# A nanobody against TraW, substitution by substitution

The target is the conjugal transfer pilus assembly protein TraW from Fluviicoccus keumensis: MLHGSVRADSLGTFGRVYPVQEPSMLEAIQEKLKGWAEGDRLAQMEDEYRSRVIASINHPSGLLIPKAQQAASHYFDPTIITTEDIRGADGELVIPAGQAINPLDQMPLTKSLLFIDGEDAAQVAWLQQRLKLEPRAVPVLVAGSWLQLRQRLERPVYFDQQGFMTGRLGVRAVPSRVYQEDRRIRIDEVAL

The binder starts as this nanobody: QVQLVESGGGLVQAGGSLRLSCAASGRTFSIYNMGWFRQAPGKERDIVAAIMRGGGKAYYADSVKGRFTISRDNAKNTVYLQMNSLKPEDTAVYYCNAQRSNVIYLHFTESWGQGTQVTVSS

Backbone model:
């Protein structure tokens, strides 16, 4: 609505305007989300994102992420723009539509994500060495049996179902190490 | 965190059947990948079966393929393990497991139930 507006005018109806650039309003939103305890709203936001991505993707069977041929790095800005008002359980407005939200301001990414092809023995070996350096890093498979690797490593291993995570992050090749740098996500592709 | 409570364990004769249930509460159940693990005395906790979110694909350990079936009922917030043709080597504590990844926040969680004992006598 008034997202492109620099400021509200002086007349009284503007008390319901949602300026995205106002620091005190942004701070209030951040504090509300910080106190928003349970995580069900985070799940709902993720489900809405998945629904939009599915609707916009022409899904080929067997999404393939190729092996990285050269070391490369890039950034991903995870900021989203809300498309509708987000309300709490009591119906109170928590986040107005059109608000820019950086998920890292709510939940910093404190662990590296390690994306690999689990069917590639060299990539599994790289993962194991990397986990010695970063024991809390999160393995995420783009291919292969995540359950077999979980059993072998005796730690949680996740799978990027339908490429949602690699698609959002812009991971184009594996292995990739993905981590937070400042307010952005850095993706380091690793040539083995 | 999702809370998980297993039930349906017990003593059964070899060749018999049991159905384990895992009731989930505290969070929306449908967003989790669900699994069954088991731990026999003196052994490590091993995967038995898993079922992906979204009415998803099921996976089985080789030792249980064809005998066990995992299923989920999102309306009842419950995952099941139907165990047929039970053998003494299936004796273990069976644990329910829930895994979740959030694509927007890049947040990963895992939760375990308390376990239910299955004992298969020869």
């Amino acid at each position: 609505m008034l997202h492109g507006s620099v400021r509200a005018d002086s007349l009284g109806t503007f008390g319901r305007v949602y300026p995205v650039q106002e620091p005190s309003m942004l701070e209030a939103i951040q504090e509300k989300l910080k106190g928003w305890a349970e995580g069900d709203r985070l799940a709902q936001m993720e489900d809405e994102y998945r629904s939009r991505v599915i609707a916009s993707i022409n899904h080929p069977s067997g999404l393939l992420i190729p092996k990285a041929q050269q070391a490369a790095s890039h950034y991903f800005d995870p900021t989203i723009i809300t498309t509708e008002d987000i309300r709490g359980a009591d119906g109170e407005l928590v986040i107005p539509a059109g608000q820019a939200i950086n998920p890292l301001d709510q939940m910093p990414l404190t662990k590296s994500l390690l994306f690999i092809d689990g069917e590639d023995a060299a990539q599994v070996a790289w993962l194991q060495q990397r986990l010695k350096l970063e024991p809390r890093a999160v393995p995420v498979l783009v291919a292969g049996s995540w359950l077999q690797l979980r059993q072998r490593l005796e730690r949680p291993v996740y799978f990027d179902q339908q490429g949602f995570m690699t698609g959002r992050l812009g991971v184009r090749a594996v292995p990739s190490r993905v981590y937070q740098e400042d307010r952005r996500i850095r993706i380091d592709e690793v040539a083995l | 965190q999702v809370q998980l409570v297993e039930s349906g364990g017990g003593l059964v004769q070899a060749g018999g059947s049991l159905r384990l249930s895992c009731a989930a509460s505290g969070r929306t159940f449908s967003i989790y990948n669900m699994g069954w693990f088991r731990q026999a005395p003196g052994k490590e906790r091993d995967i038995v079966a898993a079922i992906m979110r979204g009415g998803g694909k099921a996976y089985y350990a080789d030792s249980v393929k064809g005998r066990f079936t995992i299923s989920r009922d999102n309306a009842k917030n419950t995952v099941y393990l139907q165990m047929n043709s039970l053998k003494p080597e299936d004796t273990a504590v069976y644990y329910c497991n829930a895994q979740r990844s959030n694509v927007i926040y890049l947040h990963f969680t895992e939760s375990w139930g308390q376990g239910t004992q299955v004992t298969v006598s020869s």

The site combines a helix bearing target E46, D47, Y49 and R50, a largely hydrophobic patch around target L113, Y158 and M165, and a flank around target W146 and L147. All structures and binding effects here come from a structure prediction model, not from laboratory measurement.

Numbering is sequential along each chain, with no antibody scheme. Residues belong to the binder unless marked "target". Each step is compared with the template, the best design so far.

## CDR3 and the hydrophobic patch

Q: Step 1 is N33V+Q99E+L106S. N33 grazes target Q161, Q99 rests on target W146 and Y158, and L106 lies among target L109, L113, M165 and L169. How does it fare?

A: It ranks far lower, with no reliable pose. A small polar serine probably cannot fill leucine's hydrophobic niche, though the other substitutions may contribute.

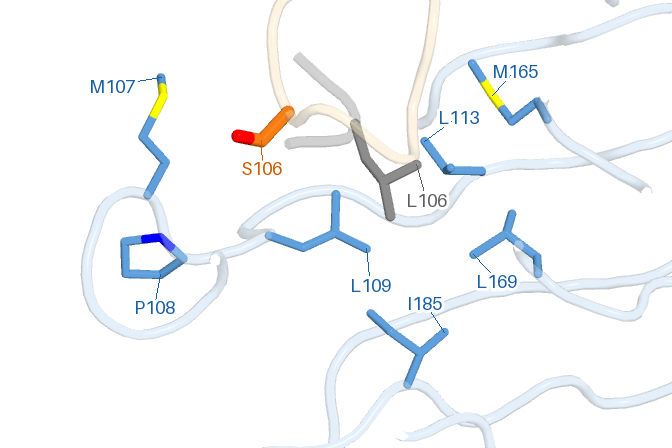
L106S superimposed near target L109, L113, M165 and L169; close-ups show old side chains gray, new ones orange and target residues blue. Dashes in these pictures mark polar contacts in a single prediction; the discussion ignores those that don't recur across predictions.

Q: Step 2 is N33T+I104P+H107Y. N33 grazes target Q161 and H107 touches target M107. I104 contacts target E46, Y49 and P103, and its backbone hydrogen-bonds to target R168. What follows?

A: The modelled interaction gets much weaker. The binder docks differently, with Y107 on target R168 and no lasting contact for T33 or P104. Proline lacks an amide hydrogen and restricts the backbone, which may disrupt the loop's fit.

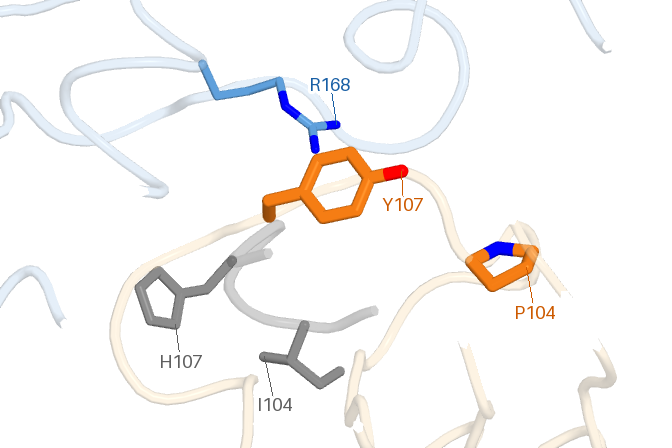
I104P+H107Y superimposed near target R168.

Q: Step 3 is Q99E+R100G+I104P. R100 brushes target L42, A43 and Y158, while Q99 and I104 have the contacts described above. Where does it rank?

A: Far lower, and the model cannot place it confidently. Proline is again suspect, although glycine's flexibility or the added negative charge could also matter.

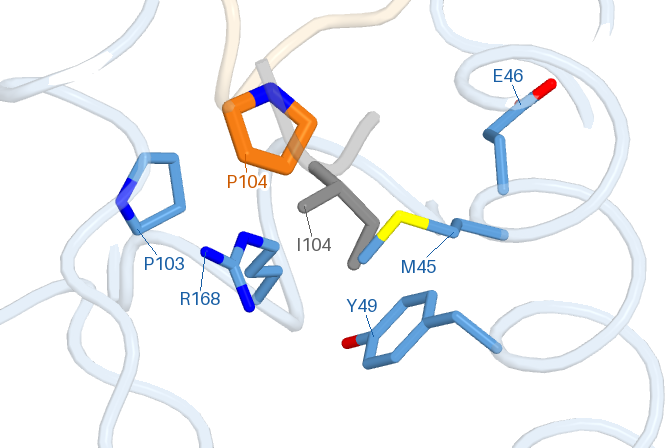
I104P superimposed near target E46, Y49 and R168.

Q: Step 4 is N102K+Y105F+H107Q. N102 rests on target E46, Y105 on target L42, P103, Q106 and M107, and H107 on target M107. What happens?

A: The modelled interaction gets stronger, and all three substitutions enter the template. F105 keeps tyrosine's contacts, suggesting the hydroxyl is dispensable. Q107 still touches target M107 and adds a hydrogen bond to the backbone of target P108, while K102 makes only glancing contacts. Nearby, S101 gains hydrogen bonds to target R50, and L106 loses target L109 and L113. The new hydrogen bonds may explain the gain, but no substitution is isolated.

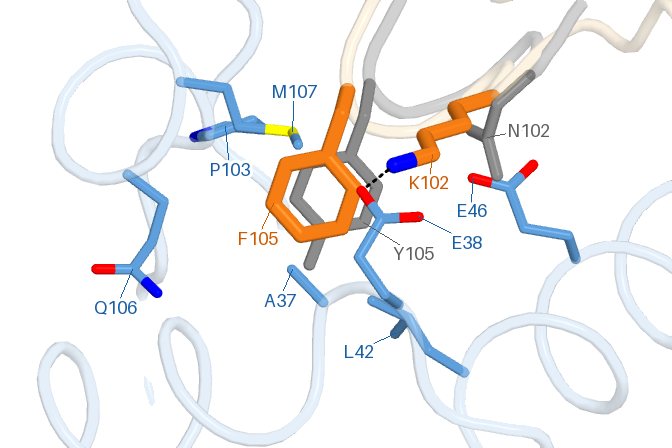
Y105F+N102K near target L42, E46, P103 and M107.

Q: Step 5 is V103F+I104G+F108L. The backbones of V103 and I104 hydrogen-bond to target E46 and R168. V103 also nestles against target Y49 and F164, and F108 against target L113, V140, Y158 and M165. What is the effect?

A: The variant ranks far lower and finds no dependable pose. Phenylalanine may crowd valine's niche, while glycine and leucine offer less packing surface than the residues they replace.

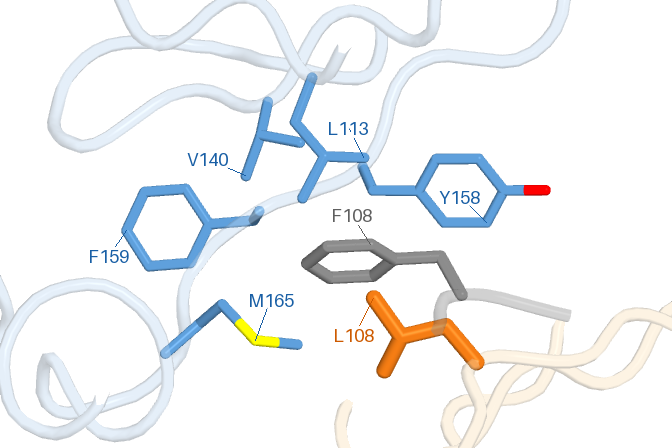
F108L superimposed near target L113, V140, Y158 and M165.

Q: Step 6 is I104V+F108G. I104 leans on target E46 and P103, and F108 fills the hydrophobic patch. How does the model respond?

A: With a much weaker interaction and a different pose. V104 packs and forms a backbone hydrogen bond with target I81, while G108 holds no stable contact. Losing the whole ring seems a likelier cause than trimming one carbon from isoleucine.

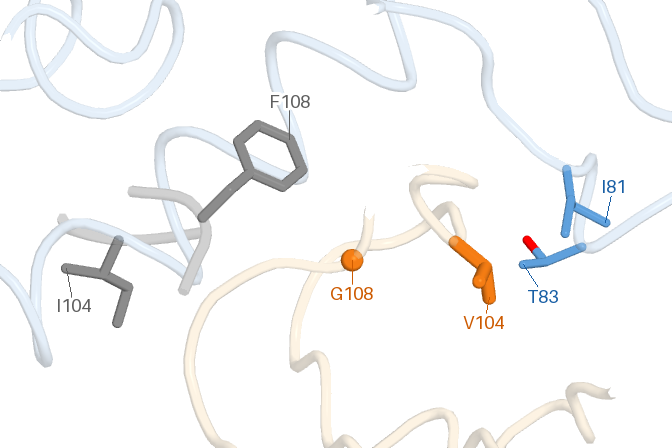
I104V+F108G superimposed near target I81 and T83.

Q: Step 7 is K102L+V103F+F108L. K102 skims target E46 and its neighbours, V103 sits by target Y49 and F164, and F108 lies on the patch. What results?

A: Another far lower ranking, without a trustworthy pose. I104 is intact this time, so the pair shared with step 5 comes under suspicion. Hydrophobicity alone seems insufficient, and shape probably matters.

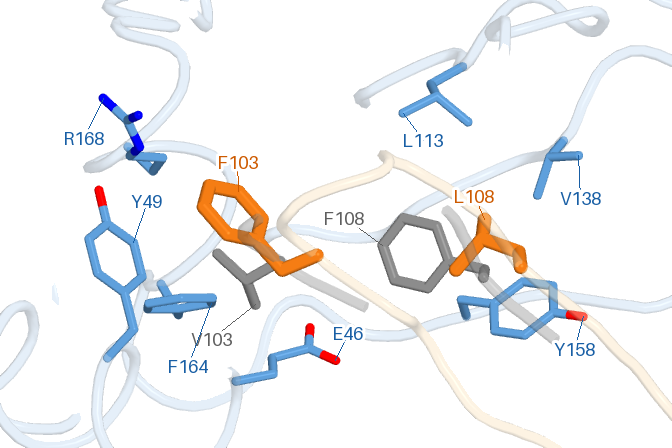
V103F+F108L near target Y49, L113, Y158 and F164.

## CDR1, CDR2 and the charged helix

Q: Step 8 is I31K+R53K+V103D. I31 grazes target A43 and D47, R53 touches target Q161 near the like charge of target R50, and V103 occupies its niche. How does it compare?

A: The modelled interaction is far weaker, and no pose is convincing. Aspartate would bring negative charge among aromatic rings and close to target E46, probably a costly placement.

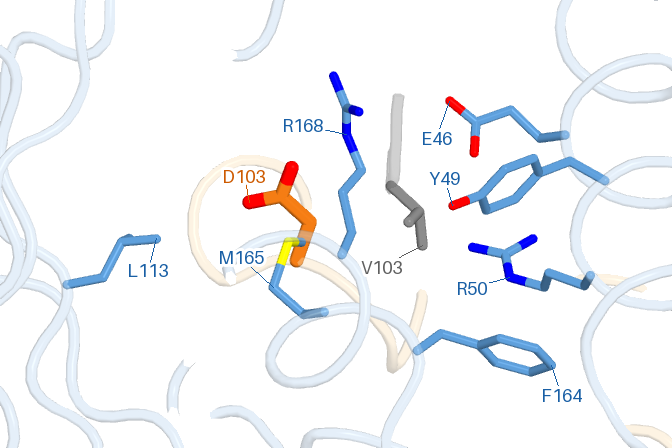
V103D superimposed near target E46, Y49, F164 and R168.

Q: Step 9 is M52V+R100V+Q107F. M52 lies against target W146 and Q161, R100 brushes target A43, and Q107 hydrogen-bonds to target P108. Stronger or weaker?

A: Much weaker in the model, which settles on no clear pose. Phenylalanine cannot make glutamine's side-chain hydrogen bond, and valine lacks methionine's reach. Either could be responsible.

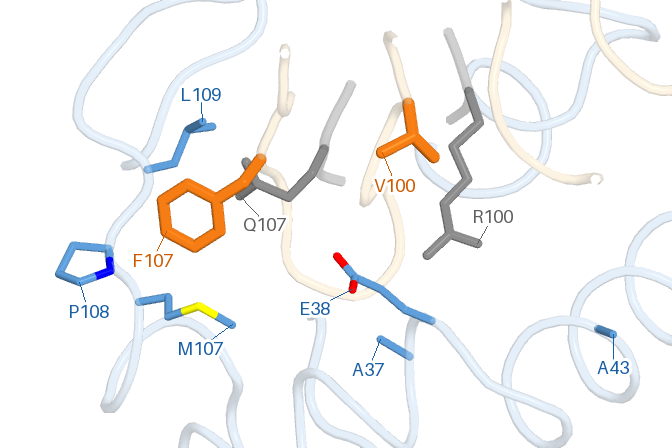
Q107F+R100V near target A43, M107 and P108.

Q: Step 10 is T28S+I31R. T28 lightly touches target D40 and A43, and I31 target A43 and D47. What comes of it?

A: It ranks far lower. The pose changes, and neither new residue keeps a consistent contact. The faint original contacts do not explain so large a drop.

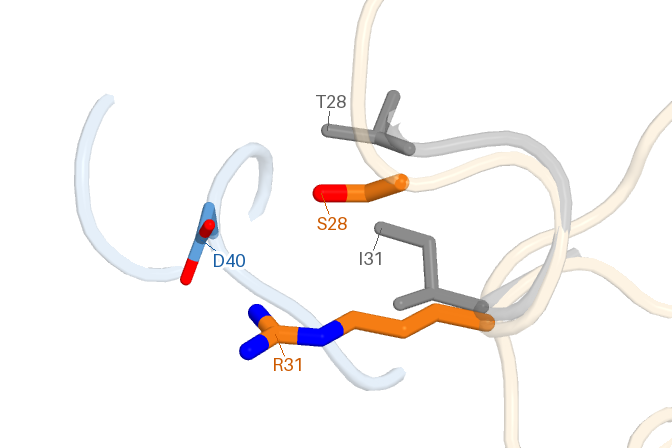
I31R+T28S superimposed near target D40.

Q: Step 11 is I31V+R53W. I31 still skims target A43 and D47, and R53 still rests on target Q161 near target R50. What do these substitutions do?

A: The modelled interaction gets much stronger, and both join the template. W53 packs against target I54, Q161, Q162 and F164, and hydrogen-bonds to target Q161. V31 meets target R50. R27 and R100 gain salt bridges to target D47, which T28 now also touches, while F105 loses target Q106. A broad neutral ring plausibly adds packing and relieves repulsion from target R50, though V31 may share the credit.

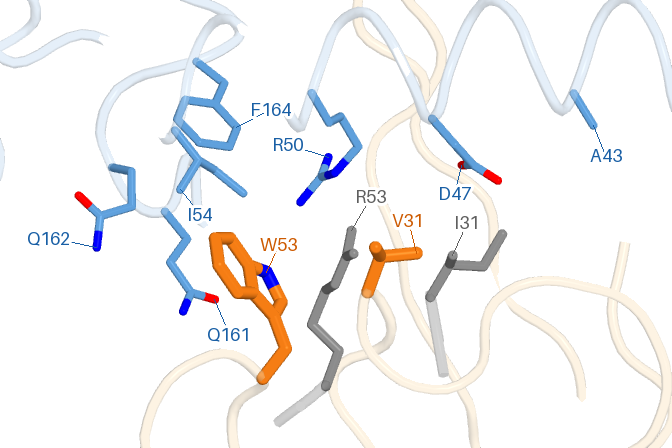
R53W+I31V near target R50, I54, Q161 and F164.

## Around the rim of the site

Q: Step 12 is K102V+F105K. K102 now packs against target E46, and F105 against target L42, P103 and M107. Where does this land?

A: Far lower in the ranking. V102 touches target A43. K105 keeps target L42 and M107 and hydrogen-bonds to the backbone of target A37 and G39, but leaves target P103. N33 and W53 each lose a hydrogen bond to target Q161. The new polar contacts apparently do not make up for what is lost.

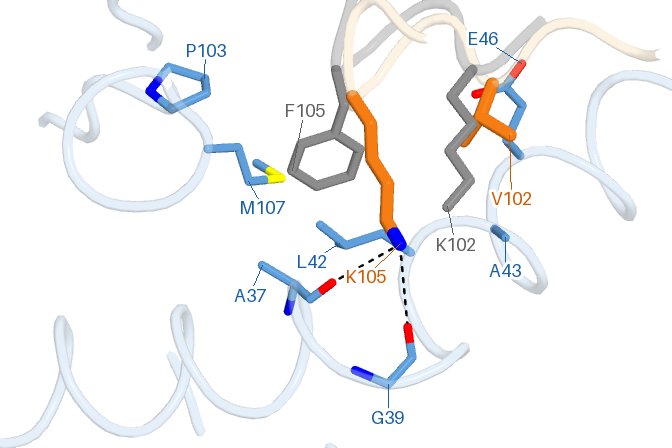
F105K+K102V near target A37, L42, A43 and M107.

Q: Step 13 is Y59H+L106R. Y59 rests on target L147, and L106 now sits against target R168, L169 and I185. What does the model predict?

A: A much weaker interaction in a shifted pose. H59 only grazes target W146 and L147. R106 forms a salt bridge with target D40, while CDR1 loses contacts with target D47 and R50. Arginine probably suits neither leucine's hydrophobic neighbours nor the charge of target R168.

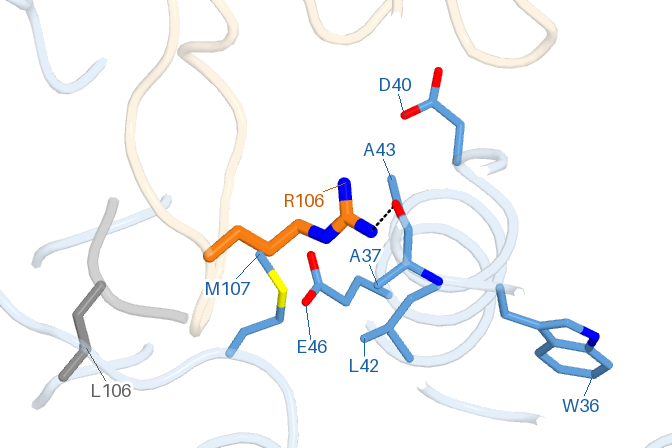
L106R superimposed near target A37, D40 and M107.

Q: Step 14 is R27Y+V103A+F108H. R27 forms a salt bridge with target D47, V103 contacts target Y49 and F164, and F108 covers the patch. How does it do?

A: It ranks far lower, with no credible pose. Removing the charge, shrinking valine and making the ring polar could each loosen a separate contact.

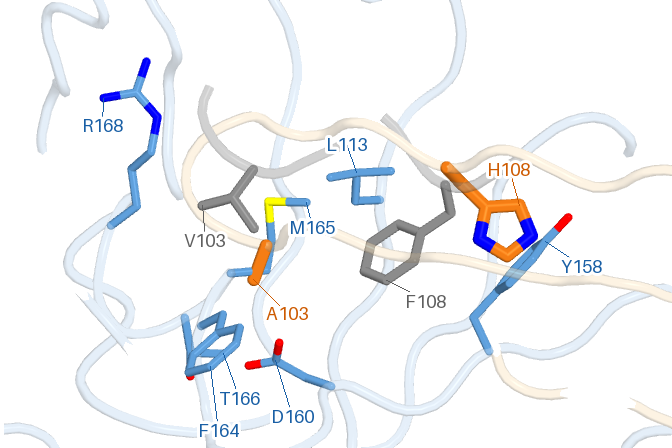
F108H+V103A superimposed near target L113, Y158, F164 and M165.

Q: Step 15 is R27Y+V103Y+L106Y. R27 pairs with target D47, while V103 and L106 both touch target R168 and nearby hydrophobic residues. What is the outcome?

A: The modelled interaction weakens greatly and the pose shifts. Y27 skims target D40, Y103 moves to target A43 and Y106 to target M107. The framework's I47 loses its backbone hydrogen bond to target Q151. The tyrosines may be too bulky for the two CDR3 niches.

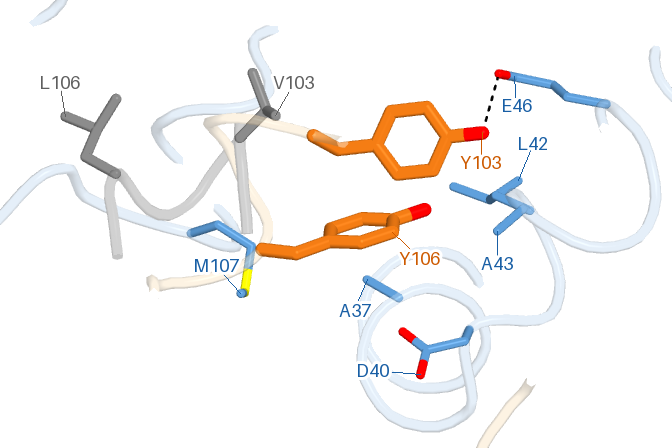
L106Y+V103Y superimposed near target A43, E46 and M107.

## What TraW wants from a binder

The best design comes from step 11, carries I31V+R53W+N102K+Y105F+H107Q, and ranks far higher than the start, with a confidently predicted interface: QVQLVESGGGLVQAGGSLRLSCAASGRTFSVYNMGWFRQAPGKERDIVAAIMWGGGKAYYADSVKGRFTISRDNAKNTVYLQMNSLKPEDTAVYYCNAQRSKVIFLQFTESWGQGTQVTVSS

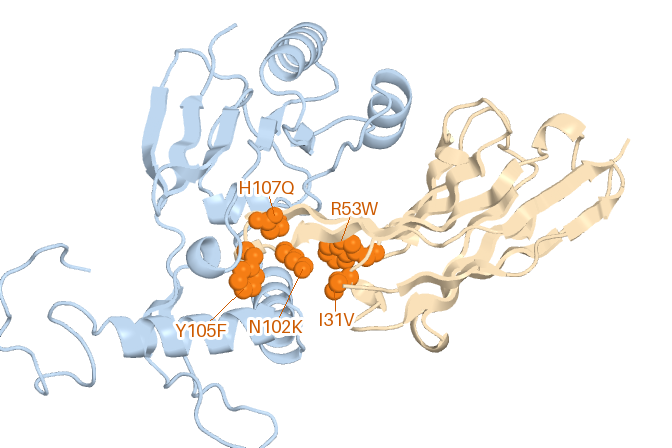
The final complex, with the target pale blue, the binder pale orange and side chains differing from the start as orange spheres.

Every step combines substitutions, so preferences at single positions are inferences. The predictions favor a hydrophobic CDR3: compact V103 and I104, their backbones bonded to target E46 and R168, an uncharged ring at 105, leucine at 106 and phenylalanine at 108. Glutamine at 107 adds a hydrogen bond.

Beyond that stretch, they favor tryptophan at 53 against target Q161 and F164, a small hydrophobic residue at 31, and arginines at 27 and 100 facing target D47. I47, M52 and Y59 cover target W146 and L147.

The variants to avoid, by these predictions, resize or charge position 103, put proline or glycine at 104, shrink 108 or make it polar, or place charges at 31, 105 or 106. New hydrogen bonds and salt bridges appear to help only while the hydrophobic core stays seated.